Side-chain changes in a minibinder against a peptidase M15A domain protein

The target, a peptidase M15A C-terminal domain-containing protein from Prevotellaceae: MNRTINTIEKDFFLTPHFSLKEMTSSATATQLHITNCPNATQIARLKALCEHVLEPLRNRFGAIRITSGFRSERLNSALCANSLSQHTFGEAADIYVPNRERGLEMFHFICQHCTFDQLLLERKRKTPSFWLHVSYKSDRRYNRNMAVDLTDHYRDFK

The starting binder, 64 residues in three helices: MSPREIYAEVWQIFIRRVRDDPEERDRYRSLLREFVAELGEKIEDVPLAEVVREFLAFLREKSR

Folding the sequences together gives this model.
Amino acid sequence: MNRTINTIEKDFFLTPHFSLKEMTSSATATQLHITNCPNATQIARLKALCEHVLEPLRNRFGAIRITSGFRSERLNSALCANSLSQHTFGEAADIYVPNRERGLEMFHFICQHCTFDQLLLERKRKTPSFWLHVSYKSDRRYNRNMAVDLTDHYRDFK
Amino acid sequence: MSPREIYAEVWQIFIRRVRDDPEERDRYRSLLREFVAELGEKIEDVPLAEVVREFLAFLREKSR
């Protein structure tokens, strides 16, 4: 029958500035015809992440670009990511960062003002591309507040 | 955490840097195995953030 599966059929705001479509959009999913639809539990987790981390960040820094939010298991595998990825639980987002200085400001703001599980400032080696990876567990007891700046600590080893 | 849990948690963080480069991926995986083996059983009480920072230091040392 019909095996082509589209993205989220209905969009709605999870929180004042973040919609379900924005938190589930993936060019890779579209290109590979992979369904990327969270269930009700995963949607609730995305809402909590938006409420407790992304909205505060957005209020401080203005509009932020989510480069990856929720990932279905199939999408996550297609991106060659580990099966334990918090993106598959609806607990994580990757945020575009224009440069290391801005990334550090956002990183430190989250450390000072939010509860979170993981916060990583990352850069792909040999590129100017930076991002923040942040996760939030809706059961607050399990948030580890683990924060590591991974930028400029990596160098090619020979 | 057990050595297996440490390996999985640290690898999940570092794979994202090297996922498009198989040679670097194999190298990082090998170095992480060595790092975890050197930790042995004496790191069960260390917070994950500190383990990650120690692995960063380990990588830097191996790049000399």

The site spanned several target strands and nearby loops. On binder helix 1, Glu9 paired with target Arg144, Ile13 lay against target Leu120 and Met146, and Arg16 formed salt bridges with target Asp94 and Glu122. Helix 2 reached target Phe157, and helix 3 followed the target from Met146 to Phe157. All structures and binding effects here were computed and would need confirming by experiment. Each trial changed the best binder so far, the current lead, and was compared with it.

1. Arginine 17 to lysine, with leucine 31 to phenylalanine, decreased predicted affinity. Arg17 on helix 1 had hydrogen-bonded to and rested against target Tyr154, while Leu31 on helix 2 had no steady target contact. The variant could not be placed reliably, so the cause remained open.

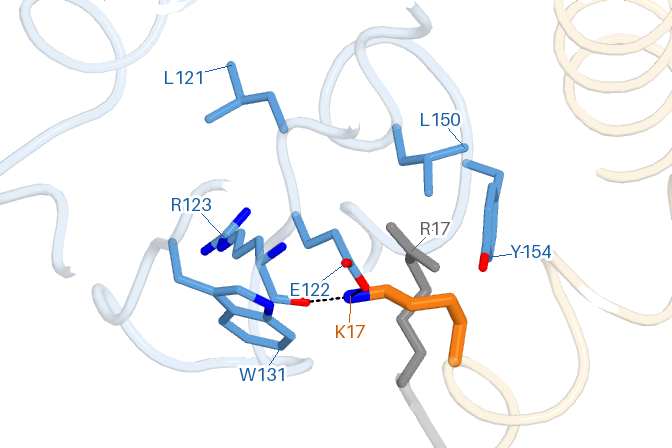
Arginine 17 to lysine near target Glu122, Trp131 and Tyr154, with the old side chain gray, the new one orange and target residues blue. Each close-up shows one of several predicted models, with close polar atoms joined by dashes; the discussion ignores those that don't recur across predictions.

2. Leucine 59 to phenylalanine was expected to hurt binding. Leu59 on helix 3 had leaned against target Phe157. A larger, rigid ring may have fitted poorly there, though the modelled complex was too uncertain to show it.

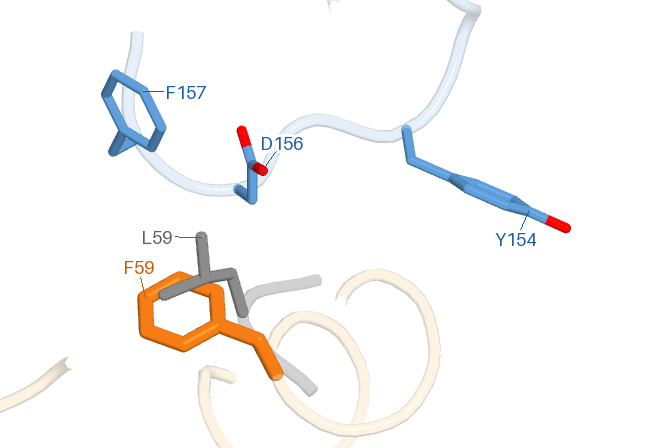
Leucine 59 to phenylalanine, with target Tyr154, Asp156 and Phe157.

3. For glutamate 9 to aspartate with leucine 59 to threonine, the predicted effect was negative. The shorter acid may have struggled to reach target Arg144, and threonine offered less nonpolar surface to target Phe157. No dependable structure emerged to distinguish these explanations.

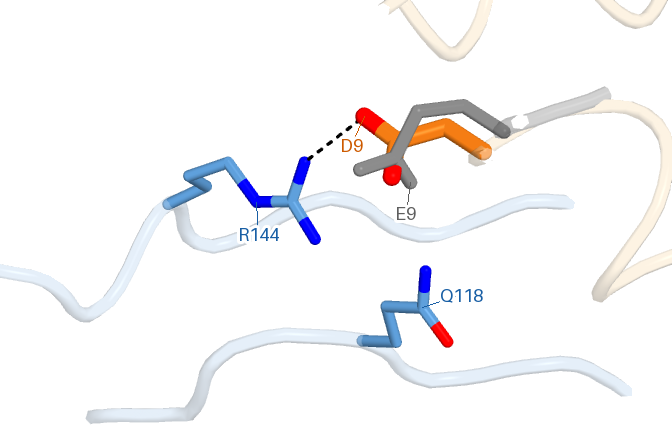
Glutamate 9 to aspartate, with target Gln118 and Arg144.

4. With alanine 49 to glycine, predicted affinity decreased. Ala49 on helix 3 had touched target Met146. Glycine removed its methyl group and may also have loosened the helix, but the variant's position on the target was uncertain.

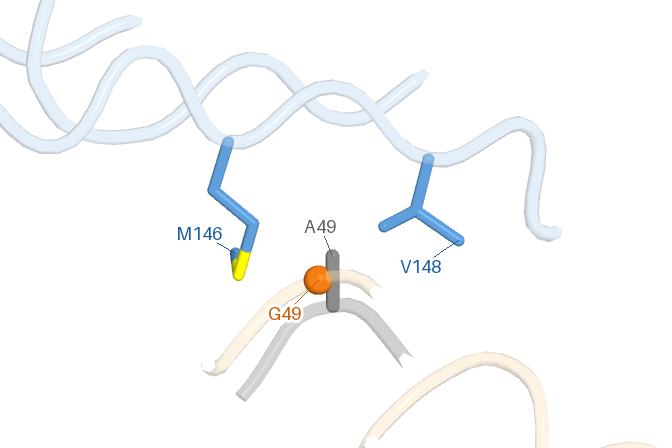
Alanine 49 to glycine, beside target Met146 and Val148.

5. Arginine 53 to tryptophan and leucine 56 to valine were together expected to hurt. On helix 3, Arg53 had hydrogen-bonded to the backbone of target Ala147, and Leu56 had nestled among target Leu150, His153 and Tyr154. Either interaction could have suffered, but the new contacts could not be established.

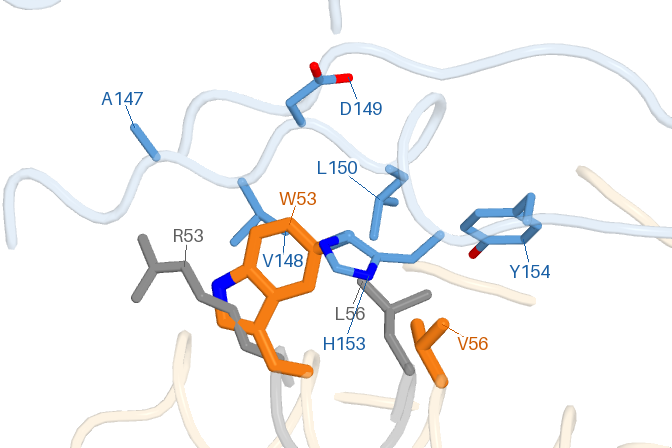
Arginine 53 to tryptophan and leucine 56 to valine, near target Ala147, Leu150, His153 and Tyr154.

6. Glutamate 9 to arginine, with arginine 16 to lysine, had a negative predicted effect. No reliable binding arrangement was found. Arginine at 9 would have faced a like charge in target Arg144, and lysine may not have reproduced the network Arg16 made with target Asp94, Glu122 and His133.

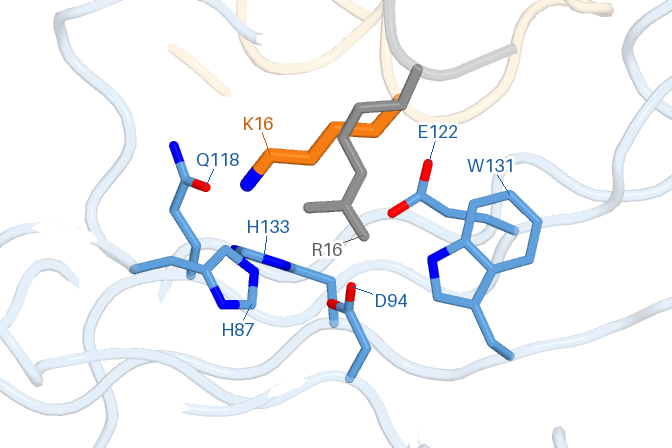
Arginine 16 to lysine, laid onto the earlier design's pose, with target Asp94, Glu122 and His133.

7. Tyrosine 28 to phenylalanine and leucine 48 to glutamate decreased predicted affinity. Tyr28 on helix 2 had contacted target Phe157, and Leu48 on helix 3 had contacted target Met146. A charge against methionine or the lost hydroxyl could have been costly, but the model was inconclusive. The starting design remained the current lead.

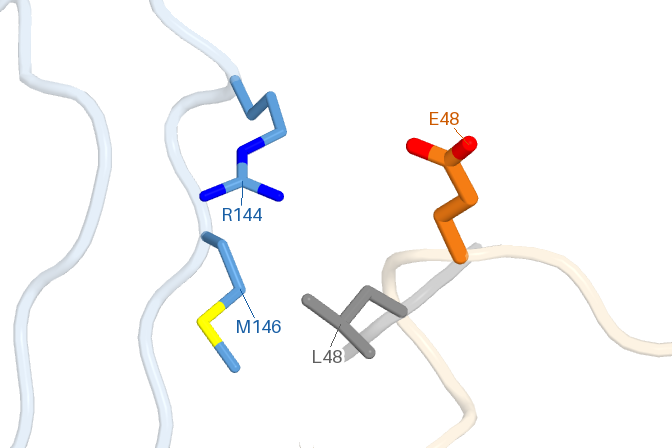
Leucine 48 to glutamate, laid onto the earlier design's pose, with target Arg144 and Met146.

8. Arginine 17 to valine and arginine 60 to glutamate increased predicted affinity, and both were kept. Val17 lost the hydrogen bond to target Tyr154 but lay against that ring and target Arg125. Position 60 on helix 3 only grazed target His153, before and after. Tyr28 shifted from target Phe157 to target Arg125, and Leu59 also left that phenylalanine. Less positive charge plausibly suited this arginine-bearing surface, though neither change was isolated.

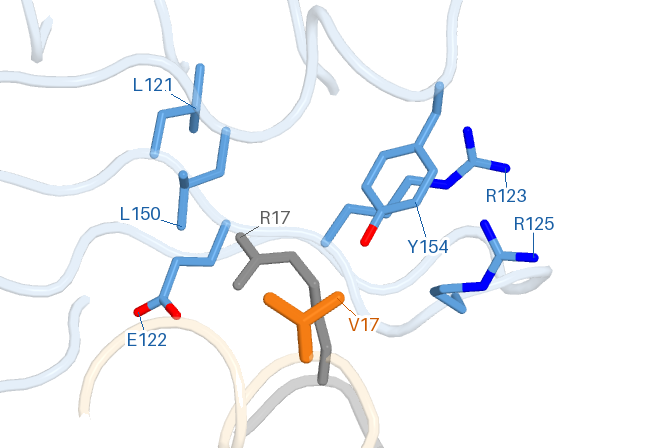
Arginine 17 to valine, with target Arg123, Arg125 and Tyr154.

9. For proline 3 to leucine with arginine 19 to glycine, the predicted effect was positive, giving a new current lead. Position 3 on helix 1 made no steady target contact either way. Arg19, in a loop, had touched target Leu79 and Cys80 but sat close to target Lys124, so glycine may have relieved repulsion. Arg16 gained contact with target Trp131, Tyr28 and Leu59 returned to target Phe157, and Val17 lost its packing against target Arg125.

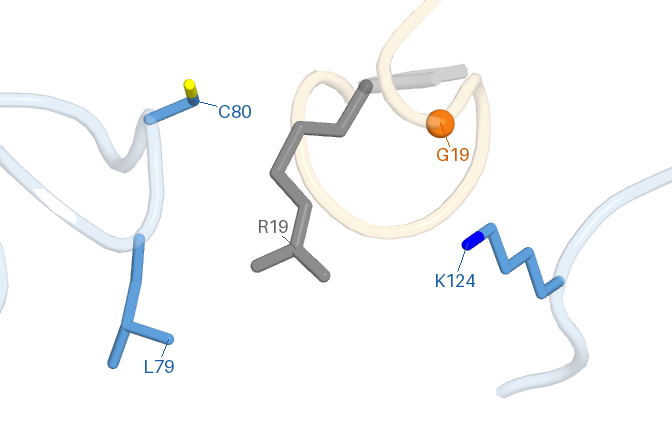
Arginine 19 to glycine, with target Leu79, Cys80 and Lys124.

10. Glutamine 12 to aspartate and valine 17 to methionine were expected to help and were carried forward. Met17 kept valine's contact with target Glu122 and its main-chain hydrogen bond to target Arg125, and also reached target Arg123, Trp131 and Leu150. Position 12 on helix 1 left target Asn82 and only brushed target Ser85. The fuller packing may have outweighed Arg16's loss of a salt bridge to target Asp94 and a hydrogen bond to target His133.

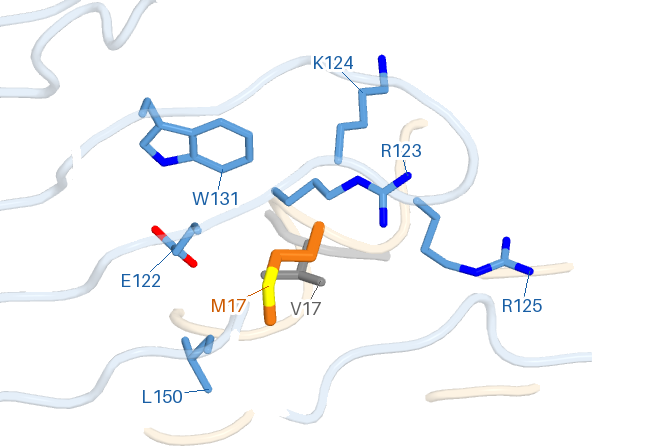
Valine 17 to methionine, among target Glu122, Arg123, Trp131 and Leu150.

11. With arginine 33 to alanine and leucine 48 to methionine, predicted affinity increased, and both entered the current lead. Position 33 on helix 2 had no steady target partner, and Met48 met target Met146 just as leucine had. Ser63 gained contact with target Phe157, but the contacts did not clearly explain the improvement.

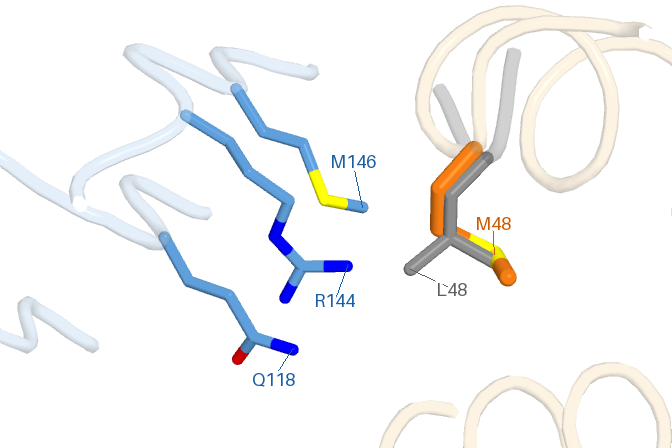
Leucine 48 to methionine, with target Gln118, Arg144 and Met146.

12. Isoleucine 13 to leucine and glutamate 24 to phenylalanine had a strongly negative predicted effect. Ile13 had sat against target strand residues Gln118 and Leu120, and Glu24 on helix 2 had formed a salt bridge with target Arg125. The variant found no trustworthy placement, perhaps because of the altered branching, the lost charge or both.

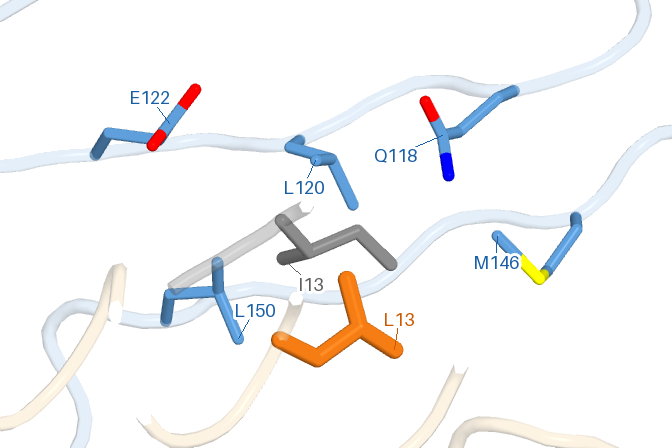
Isoleucine 13 to leucine, with target Gln118, Leu120 and Met146.

13. Arginine 53 to tryptophan, with glutamate 60 to glutamine, decreased predicted affinity sharply. Arg53 had bonded to the backbone of target Ala147 and lain along target Val148, while Glu60 had skimmed target His153 and Arg155. The new complex was poorly defined. Tryptophan had now featured in two setbacks, but never alone.

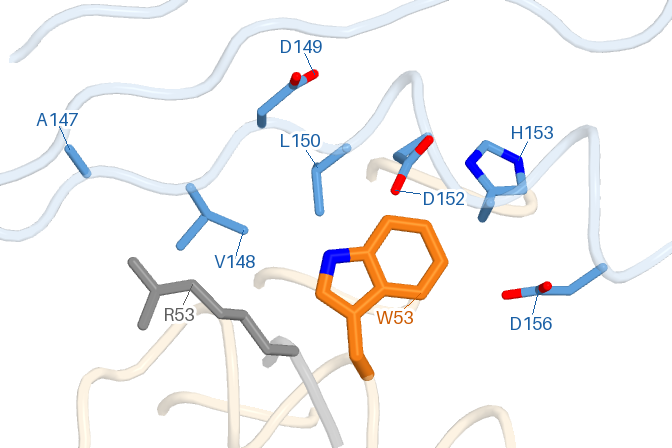
Arginine 53 to tryptophan, near target Ala147, Val148 and Asp149.

14. Isoleucine 13 to valine was expected to hurt greatly. The side chain lost only one carbon, yet the binder could no longer be positioned with confidence. This suggested that the fit against target Gln118 and Leu120 depended on isoleucine's exact shape.

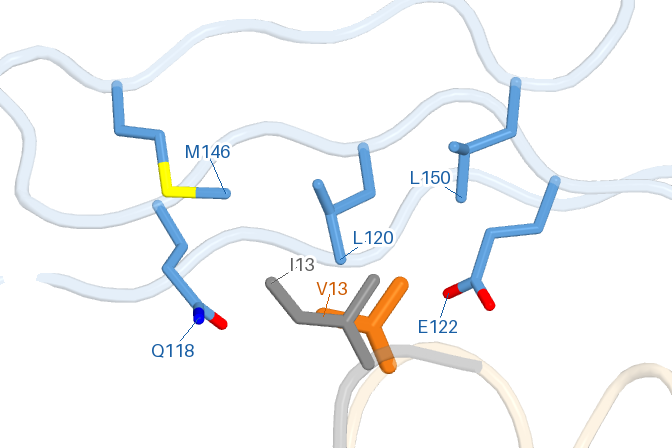
Isoleucine 13 to valine, with target Gln118, Leu120 and Leu150.

15. Aspartate 12 to glutamine left predicted affinity essentially unchanged, and Asp12 stayed. Gln12 regained target Asn82, Arg16 recovered its bonds to target Asp94 and His133, and Met17 touched target Tyr154, all without evident benefit. This reversal pointed to Met17 as the source of the gain in trial 10.

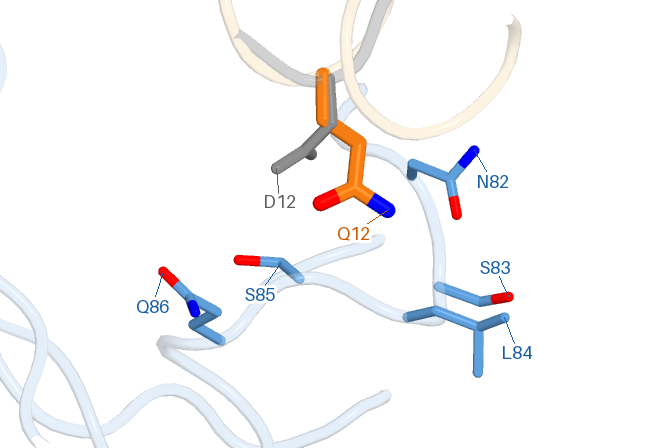
Aspartate 12 to glutamine, with target Asn82 and Ser85.

16. For methionine 17 to glutamate, the predicted effect was strongly negative. Glu17 kept the main-chain hydrogen bond to target Arg125 and lay against that residue, but gave up target Glu122, Arg123, Trp131 and Leu150. A carboxylate was probably ill suited to a partly nonpolar pocket already bordered by an acid.

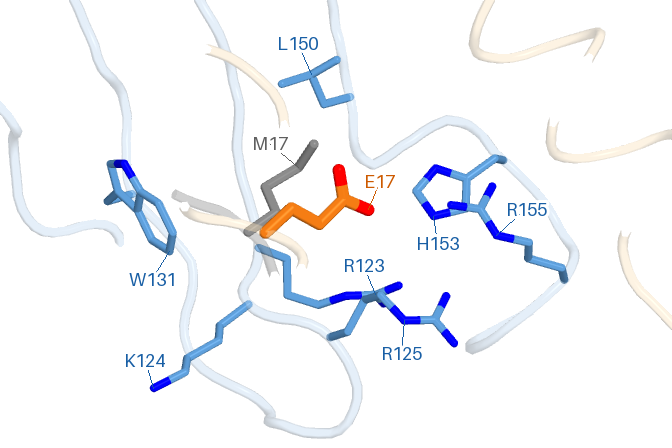
Methionine 17 to glutamate, with target Arg123, Arg125, Trp131 and Leu150.

17. Arginine 25 to threonine and arginine 53 to glutamine decreased predicted affinity. Position 25 on helix 2 lost only a glancing contact with target Cys80. Gln53 lost the backbone hydrogen bond to target Ala147 and scarcely reached target Val148, which seemed the likelier cost. A new salt bridge from Glu24 to target Lys126 did not compensate.

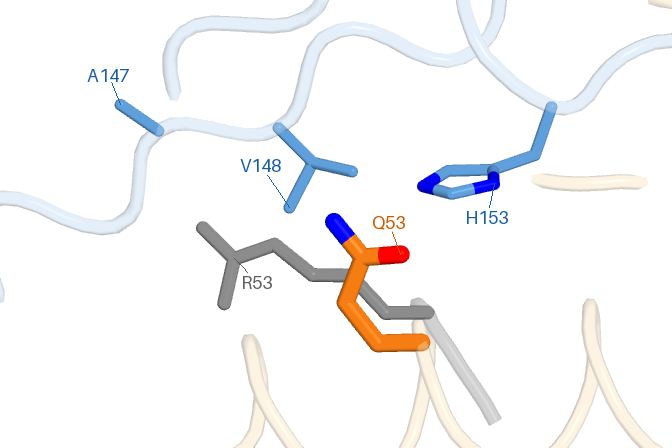
Arginine 53 to glutamine, with target Ala147, Val148 and His153.

18. Valine 52 to leucine was expected to help and was kept. This helix 3 residue retained target Val148 and exchanged target Leu150 for target Met146. Met17, Glu24 and Tyr28 gained packing against target Phe157, Arg125 and Tyr154, respectively, while Ser63 left target Phe157. The longer side chain may have seated the helices better on the strands.

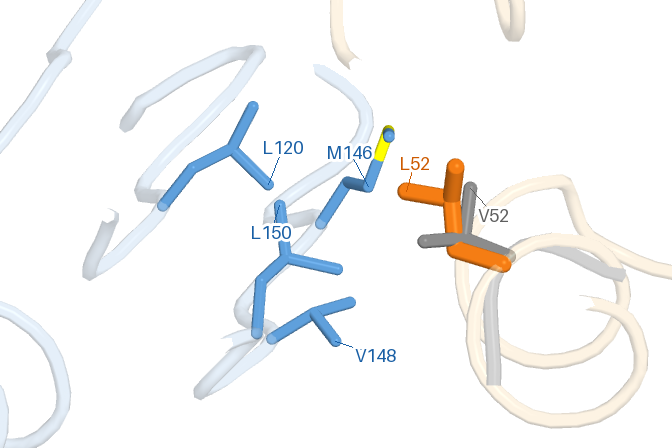
Valine 52 to leucine, with target Leu120, Met146, Val148 and Leu150.

19. With phenylalanine 14 to tyrosine, predicted affinity decreased steeply. Phe14 on helix 1 had contacted target Leu150 and Phe157, and tyrosine kept only the former. Tyr28 lost a hydrogen bond to target Asp156, while Glu24 and Leu59 lost packing against target Arg125 and Tyr154, respectively. The added hydroxyl probably fitted poorly in this nonpolar spot and disturbed its surroundings.

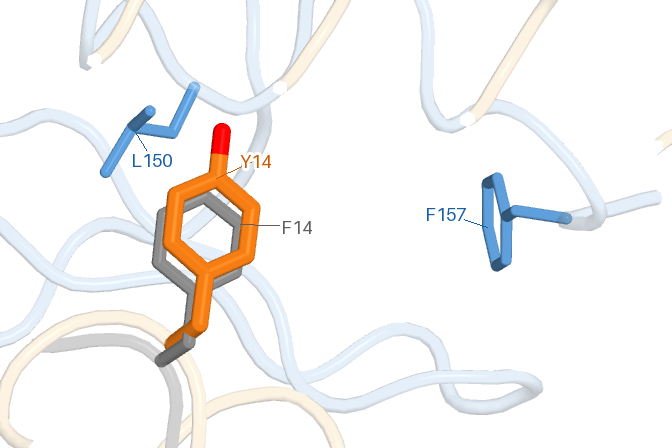
Phenylalanine 14 to tyrosine, with target Leu150 and Phe157.

The best design overall came from trial 18: MSLREIYAEVWDIFIRMVGDDPEERDRYRSLLAEFVAELGEKIEDVPMAEVLREFLAFLEEKSR

It differed from the start by Leu3, Asp12, Met17, Gly19, Ala33, Met48, Leu52 and Glu60. Its predicted binding was far better, and its interface was modelled with confidence.

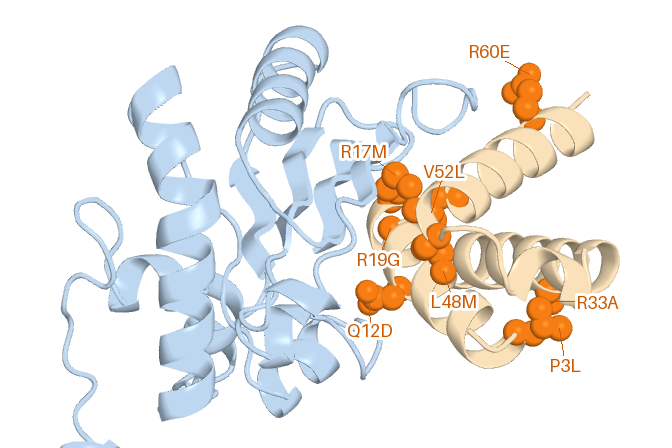
The final complex, with the target pale blue, the binder pale orange and side chains that differ from the start as orange spheres.

The predictions favored a closely fitted nonpolar center. On helix 1, that meant isoleucine at 13 against target Leu120, phenylalanine at 14 against target Leu150 and Phe157, and methionine at 17 reaching target Trp131 and Leu150. On helix 3, it meant leucine at 52 over target Met146 and Val148, alanine rather than glycine at 49, and leucine rather than phenylalanine at 59. Met48, Leu56 and helix 2's Tyr28 extended this surface, though they were tested only in paired changes.

Around that center, the favored designs matched the target's polar groups. Glu9, Glu24 and Glu60 ended up paired with target Arg144, Arg125 and Arg155, respectively, while Arg16 met target Glu122 and Arg53 bonded to the backbone of target Ala147. That evidence also came from paired changes, as did the cautions against arginine at 9 or 19, an acid at 48 and replacing Arg53. The predictions argued most clearly against shortening Ile13, adding a hydroxyl to Phe14 or putting an acid at 17.